Client: The target is a transposase IS200-like domain-containing protein from Oscillospiraceae.

Target sequence: MTSEDLPRRKKIRLEGYDYSANGLYFVTICVTEKYQVLWENVGANSVRPLTANEILHPKLSVTGKLVKRKLTEISEHYPDVFVEMSCIMSDHVHIIIKIEKQPKNGRTLSTPTSETPTLSRVIKHFKEAVTKELGYSIWQKSFYDTIIKNRKQHAEIRQYIANNPAKYVKIAFDEQDMK

Starting minibinder: MTEEEAIEELKKAIKKVEERGKRAYERAKTNEEYVAAMQLLIGLFFMADFIALKAILDGTVKPEIAKKLAKESIKRLKKIFEKALKKYKKLKKQ

This is the structural model for those sequences.
């Protein structure tokens, strides 16, 4: 999957919106076609044919496990930023990112010197953290995002992420559609 | 951008997703490559739905139109998936 395969996100992005504002962001990050999939591929060396479920109920590859770990580390680097949900597919990742600035209450023992980062900075840091550990980049240059504007959209996106990959494995093997 | 223009951009994006899946299948020759193609195609089902969902969330395409396009794309992607699975099964018998 290349960035060219997605809608024109750059032209649809809200003009003037502060992407460091408190809120929820639905993000998709793609791996380049050239590099290893994020799912483990065991089919070449199996002595027996793999079942459909074994092929498509996959373990994360070494790279996929690294990606998952770096997602969980985002809030350690950016305390105001949380990964609410994620789904790691073989060549892309869908993420709900929450930015929730802490209120300043005057009792802070240290003066924070940095503001809450923009979404772009968070994603760049995450991509760079994976790249640093691998020694090379697997990523397409950009990412895709949509601002989650209300509770209805949030619920729909959560359901969309929560149903995967199981939903699409089921669709792939549904015998009614195979005929 | 008009809704008609947004629908055409949505169709174009979906077509590119389908072309990616077709290319992965056509280039595959080994068992490992067919498994990789099938794994990619599962992600492409998801991507087709994501592209439609994004258009809906952005307000550029009516939901019923976007959902129909995604459903039709997933059916075409599934046919490619079935071809990859058949090739995989044939190779394991050799």
């Amino acid at each position: 999957m290349t960035s060219e395969d997605l809608p024109r996100r750059k032209k649809i992005r809200l003009e003037g919106y502060d992407y460091s504002a408190n809120g929820l962001y639905f993000v998709t990050i793609c791996v380049t076609e050239k590099y290893q999939v994020l799912w483990e591929n065991v089919g070449a060396n199996s002595v027996r044919p793999l079942t459909a479920n074994e092929i498509l109920h996959p373990k994360l590859s070494v790279t996929g496990k690294l990606v998952k770990r770096k997602l969980t580390e985002i809030s350690e680097h950016y305390p105001d930023v949380f990964v609410e949900m994620s789904c790691i597919m073989s060549d892309h990742v869908h993420i709900i990112i929450k930015i929730e600035k802490q209120p300043k209450n005057g009792r802070t023992l240290s003066t924070p010197t940095s503001e809450t980062p923009t979404l772009s900075r968070v994603i760049k840091h995450f991509k760079e953290a994976v790249t640093k550990e691998l020694g090379y980049s697997i990523w397409q240059k950009s990412f895709y995002d949509t601002i989650i504007k209300n509770r209805k959209q949030h619920a729909e996106i959560r359901q969309y992420i929560a149903n995967n990959p199981a939903k699409y494995v089921k669709i792939a093997f549904d015998e009614q559609d195979m005929k | 951008m008009t809704e008609e223009e947004a629908i055409e951009e949505l169709k174009k994006a979906i077509k590119k997703v389908e072309e990616r899946g077709k290319r992965a299948y056509e280039r595959a020759k080994t068992n490992e490559e067919y498994v990789a193609a099938m794994q990619l195609l599962i992600g492409l089902f998801f991507m087709a739905d994501f592209i439609a969902l994004k258009a809906i969330l952005d307000g550029t395409v009516k939901p019923e139109i976007a959902k129909k396009l995604a459903k039709e794309s997933i059916k075409r992607l599934k046919k490619i998936f079935e071809k990859a699975l058949k090739k995989y099964k044939k190779l394991k018998k050799q």

Consultant: All structures and binding outcomes here are computed predictions, not measurements.

Client: The first trial swaps the binder's R to G at position 27 and A to Y at position 36. What happens?

Consultant: Predicted binding is about the same, so the starting design remains the current lead. In helix 1, glycine gives up a salt bridge to target E33. In helix 2, tyrosine only grazes target N41, as alanine does, so its bulk finds little use.

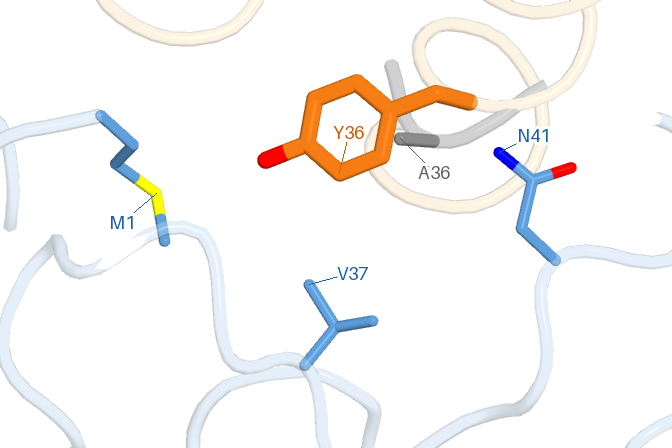
A to Y at position 36, old side chain gray and new orange, with target M1, V37 and N41 in blue. Throughout, dashed lines are the polar contacts of just the one model drawn; the text follows the consensus of the predictions, so the two can differ.

Client: What about I to L at position 51 with E to K at position 82?

Consultant: The modelled interface improves, and this becomes the current lead. Position 51, in helix 2, shifts its packing from target L6 to Y144. Position 82, in helix 3, leaves target M178 and just brushes A172 and D174. Leucine's branching may fit the aromatic ring well, but neither swap can be credited alone.

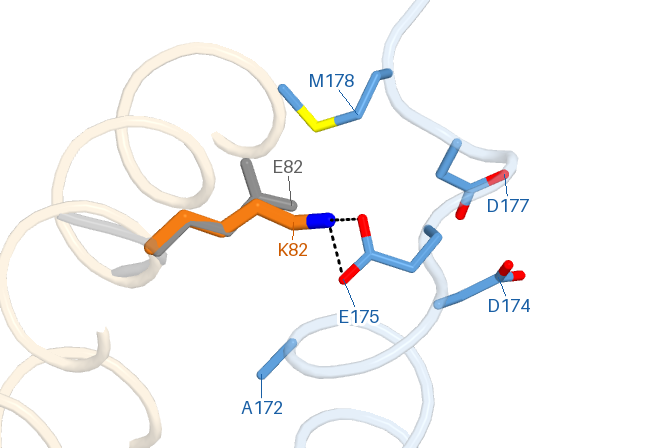
E to K at position 82, with target A172, D174 and M178.

Client: And I to E at position 42, in helix 2?

Consultant: The prediction is essentially level, so isoleucine stays. Glutamate rests against target W39 and L56 instead of Y168 and V169, while other binder residues lose packing against target A172 and F173. The contacts don't explain why this costs so little.

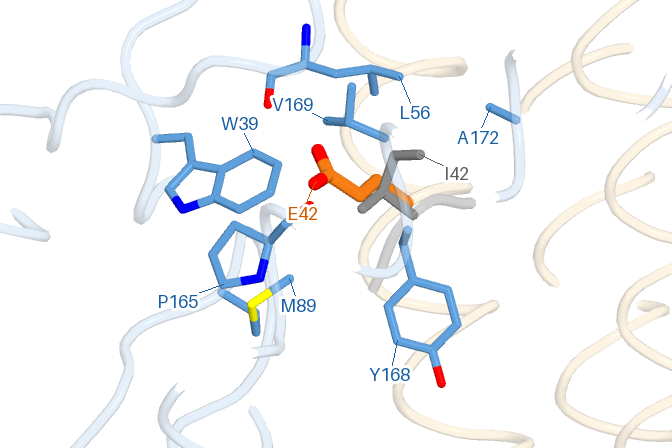
I to E at position 42, with target W39, L56, Y168 and V169.

Client: How do K to R at position 16 and K to E at position 54 fare?

Consultant: Predicted binding is weaker, and both are dropped. In helix 1, arginine settles against target P7, which lysine only skims. In helix 2, K54 lies against target Y144 and hydrogen-bonds to T146 and the D145 backbone; glutamate exchanges all that for a salt bridge to target R9. That exchange is the likelier cause, though the swaps aren't separated.

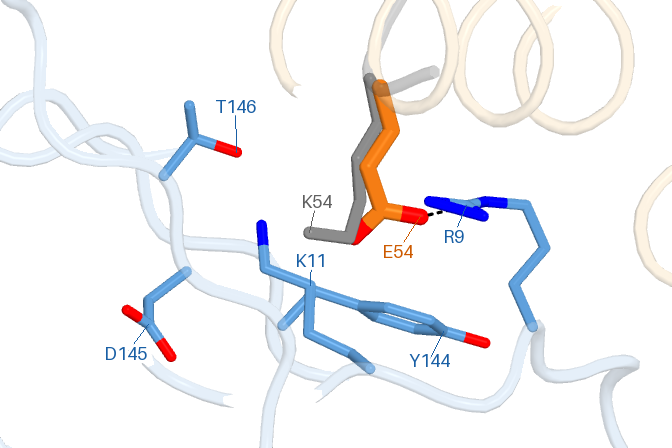
K to E at position 54, with target R9, Y144, D145 and T146.

Client: What does F to L at position 50 do?

Consultant: It comes out behind in the prediction, so phenylalanine stays. At this helix 2 position, leucine still reaches target F26, T28, H94 and Y160, but loses Y144 and the backbone hydrogen bond to Y160. Binder K54 also slips off Y144. The larger, flat ring probably fills this aromatic-rich surface better.

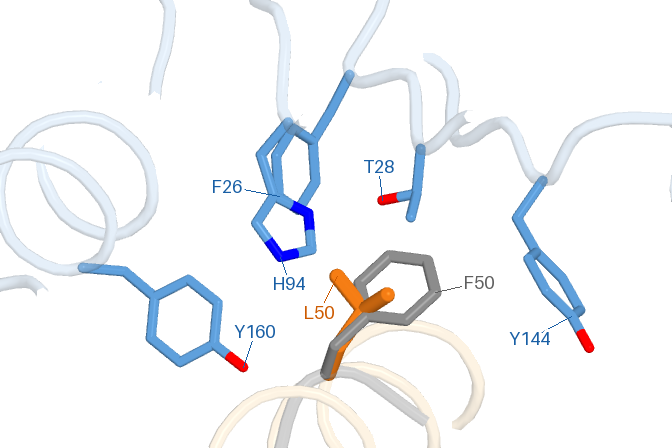
F to L at position 50, with target F26, T28, H94, Y144 and Y160.

Client: And next door, D to F at position 49?

Consultant: The modelled interface deteriorates, and the swap is discarded. Aspartate makes a salt bridge to target K167 and a hydrogen bond to Y168. Phenylalanine offers only packing, against target Y160 and Y168, and binder I42 and F45 lose contacts nearby. A hydrophobic group may be ill suited here.

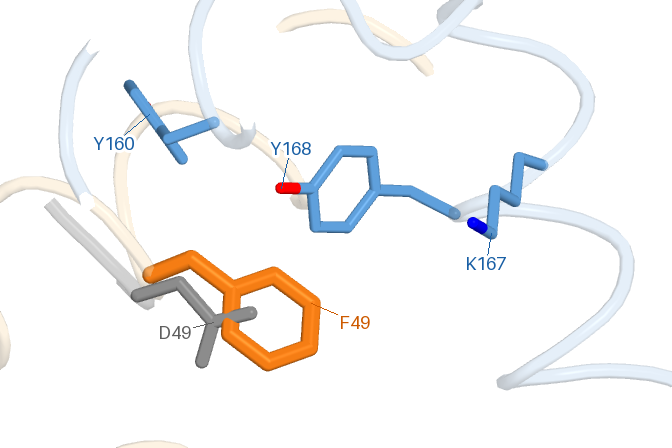
D to F at position 49, with target Y160, K167 and Y168.

Client: What of M to Y at position 1 with E to Y at position 9?

Consultant: Predicted binding hardly moves, and neither is kept. Neither original residue holds a lasting contact with the target. The terminal tyrosine grazes target K11 and the one in helix 1 leans on target R8, apparently too peripheral to matter.

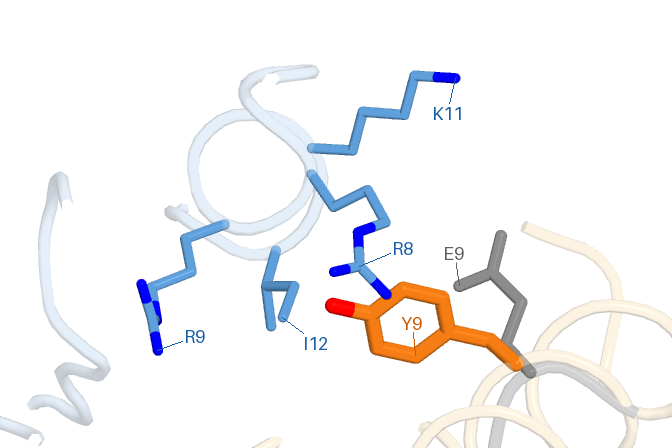
E to Y at position 9, with target R8, R9, K11 and I12.

Client: How about L to I at position 57 with K to R at position 75?

Consultant: The pair comes out about even in the prediction, so the current lead stands. In helix 2, isoleucine keeps leucine's packing against target T146, Q153 and I157 and adds a backbone hydrogen bond to K149. In helix 3, position 75 goes from no stable contact to brushing target M178. Binder K54 loses its bond to target T146, so gains and losses may cancel.

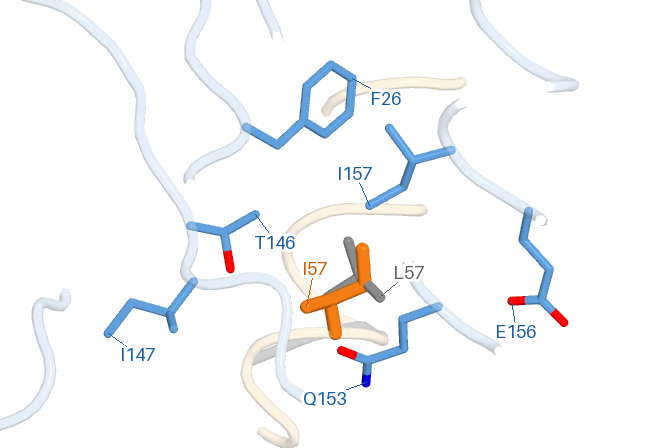
L to I at position 57, with target T146, Q153 and I157.

Client: What happens with D to R at position 49?

Consultant: This is expected to be a stronger binder, and it becomes the current lead. Arginine gives up aspartate's bonds to target K167 and Y168 and scarcely reaches Y160. Elsewhere, binder V35 gains packing against target G43, and binder L57 against target F26, while some contacts with target Y168 and I171 disappear. Helix 2 may sit differently, but the contacts don't clearly explain the gain.

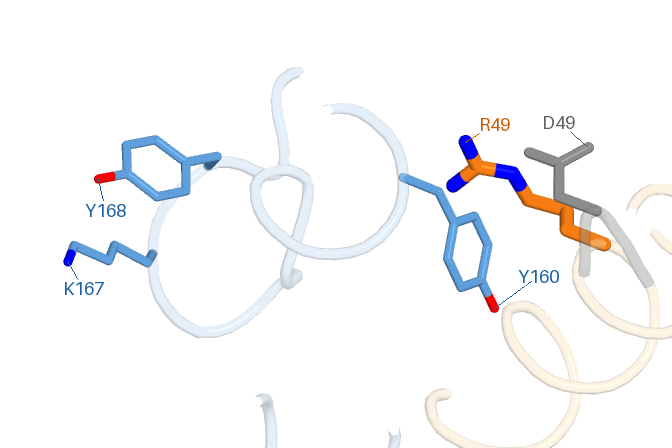
D to R at position 49, with target Y160, K167 and Y168.

Client: And R to G at position 23, in helix 1?

Consultant: The modelled interface is about as good as before, and arginine stays. Glycine removes a salt bridge to target E33 and makes no stable contact itself. Salt bridges exposed to water often contribute little, which may apply here.

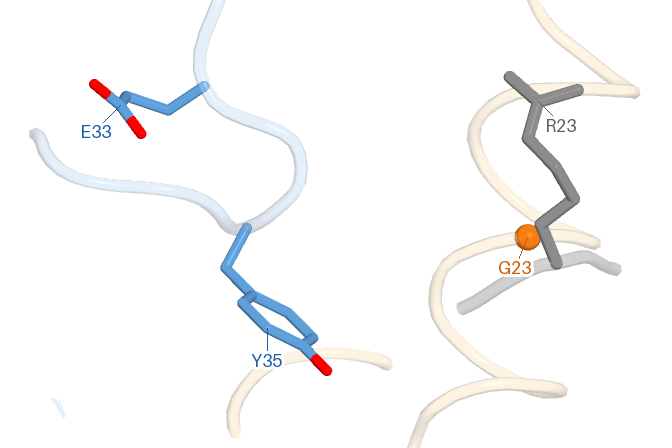
R to G at position 23, with target E33 and Y35.

Client: What about R to V at position 49?

Consultant: That is expected to be a weaker binder, so R49 remains. Valine sits against target Y160 and Y168, more contact than arginine makes, yet binder E32 and V35 lose target N41, and binder M38 loses target I55. Together with the phenylalanine trial, this suggests that a charged side chain suits the position better than a hydrophobic one.

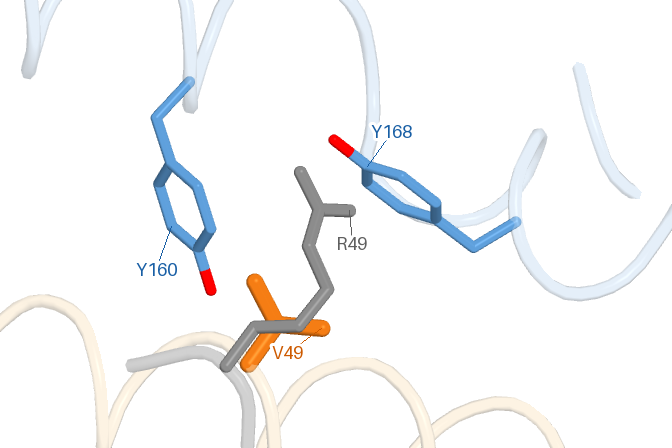
R to V at position 49, with target Y160 and Y168.

Client: How does L to M at position 85, in helix 3, compare?

Consultant: Predicted binding is much the same, so leucine is retained. It lightly touches target I55 and M178, whereas flexible methionine nestles against I55 and F173. Either hydrophobic side chain seems adequate.

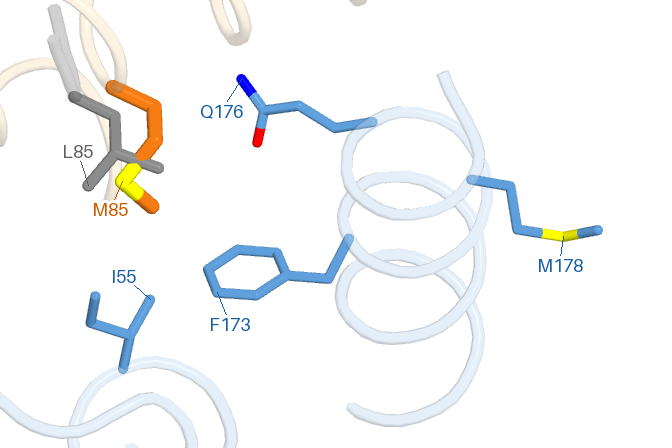
L to M at position 85, with target I55, F173 and M178.

Client: And F to Y at position 45, in helix 2?

Consultant: It roughly ties in the prediction and isn't carried forward. Phenylalanine contacts target A172 and F173, while tyrosine keeps only A172. The added hydroxyl finds no hydrogen bond on the target.

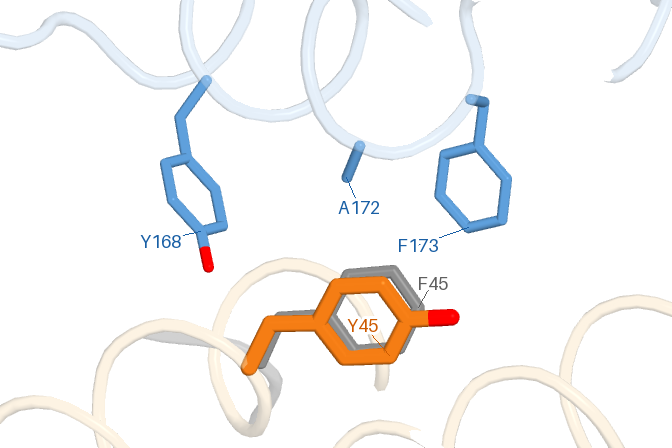
F to Y at position 45, with target Y168, A172 and F173.

Client: What does I to V at position 42 give?

Consultant: The modelled interface holds steady, leaving the current lead in place. Valine, a carbon smaller, keeps target W39 and L56 but loses I55 and P165, which suggests those latter contacts are dispensable.

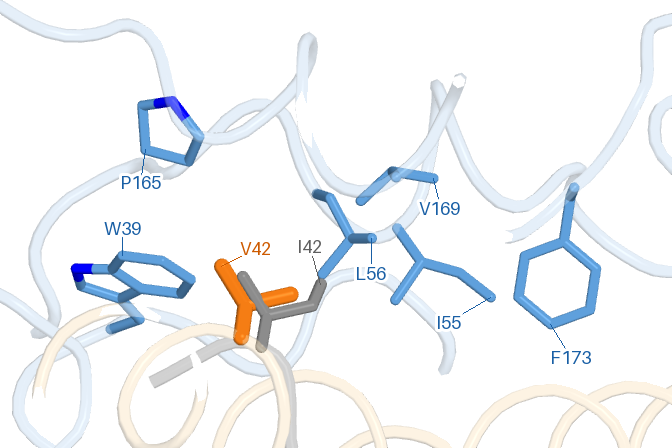
I to V at position 42, with target W39, I55, L56 and P165.

Client: And F to D at position 46, in helix 2?

Consultant: Predicted binding is stronger, making this the current lead. Phenylalanine packs against target M89, Y160, N163 and P165. Aspartate keeps M89 and the backbone hydrogen bond to Y160, and adds hydrogen bonds to target H92, H94, Y160, N164 and Y168. This pocket is rich in rings, but their polar groups can donate hydrogen bonds, which probably favors a small carboxylate. Binder R49 also moves against target Y160 and near K167, a potentially repulsive like charge.

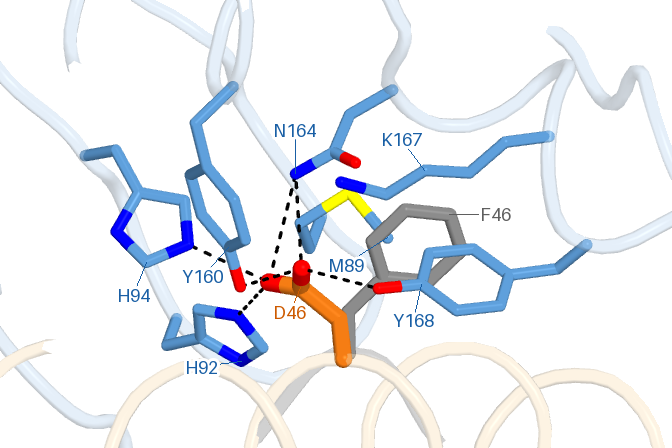
F to D at position 46, with target H92, H94, Y160, N164 and Y168.

Client: Which design is best overall?

Consultant: This one, which comes out far ahead of the start in the prediction. It carries F to D at position 46, D to R at position 49, I to L at position 51 and E to K at position 82.

Final sequence: MTEEEAIEELKKAIKKVEERGKRAYERAKTNEEYVAAMQLLIGLFDMARFLALKAILDGTVKPEIAKKLAKESIKRLKKIFKKALKKYKKLKKQ

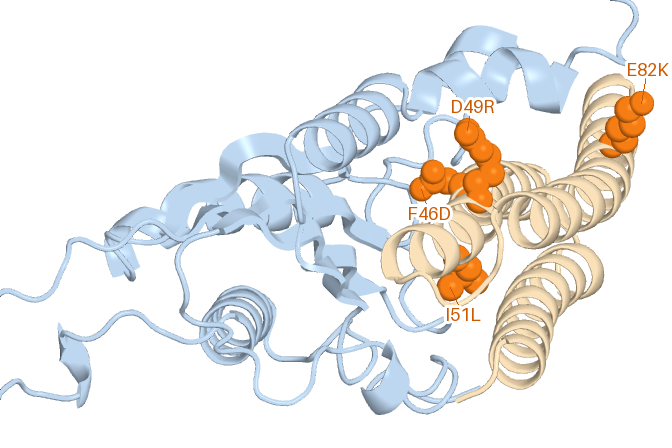
The final complex, target pale blue and binder pale orange, with side chains that differ from the start as orange spheres.

Client: So what does this target want from a binder?

Consultant: The predictions favor an interface carried by helix 2. They favor aspartate at position 46 for the target's histidine and tyrosine pocket, an aromatic ring at 50, and arginine at 49. Lysine at 54 and leucine at 51 appear to suit the target strand around Y144, though both inferences rest on paired swaps. Hydrophobic residues at 42, 45, 57 and 85 supply surrounding packing and tolerate conservative swaps, while individual salt bridges to target E33 seem optional.

They disfavor phenylalanine or valine at 49, leucine at 50, and probably glutamate at 54. Extra hydrophobic contact alone doesn't reliably strengthen predicted binding; matching the pocket's polar groups appears more useful.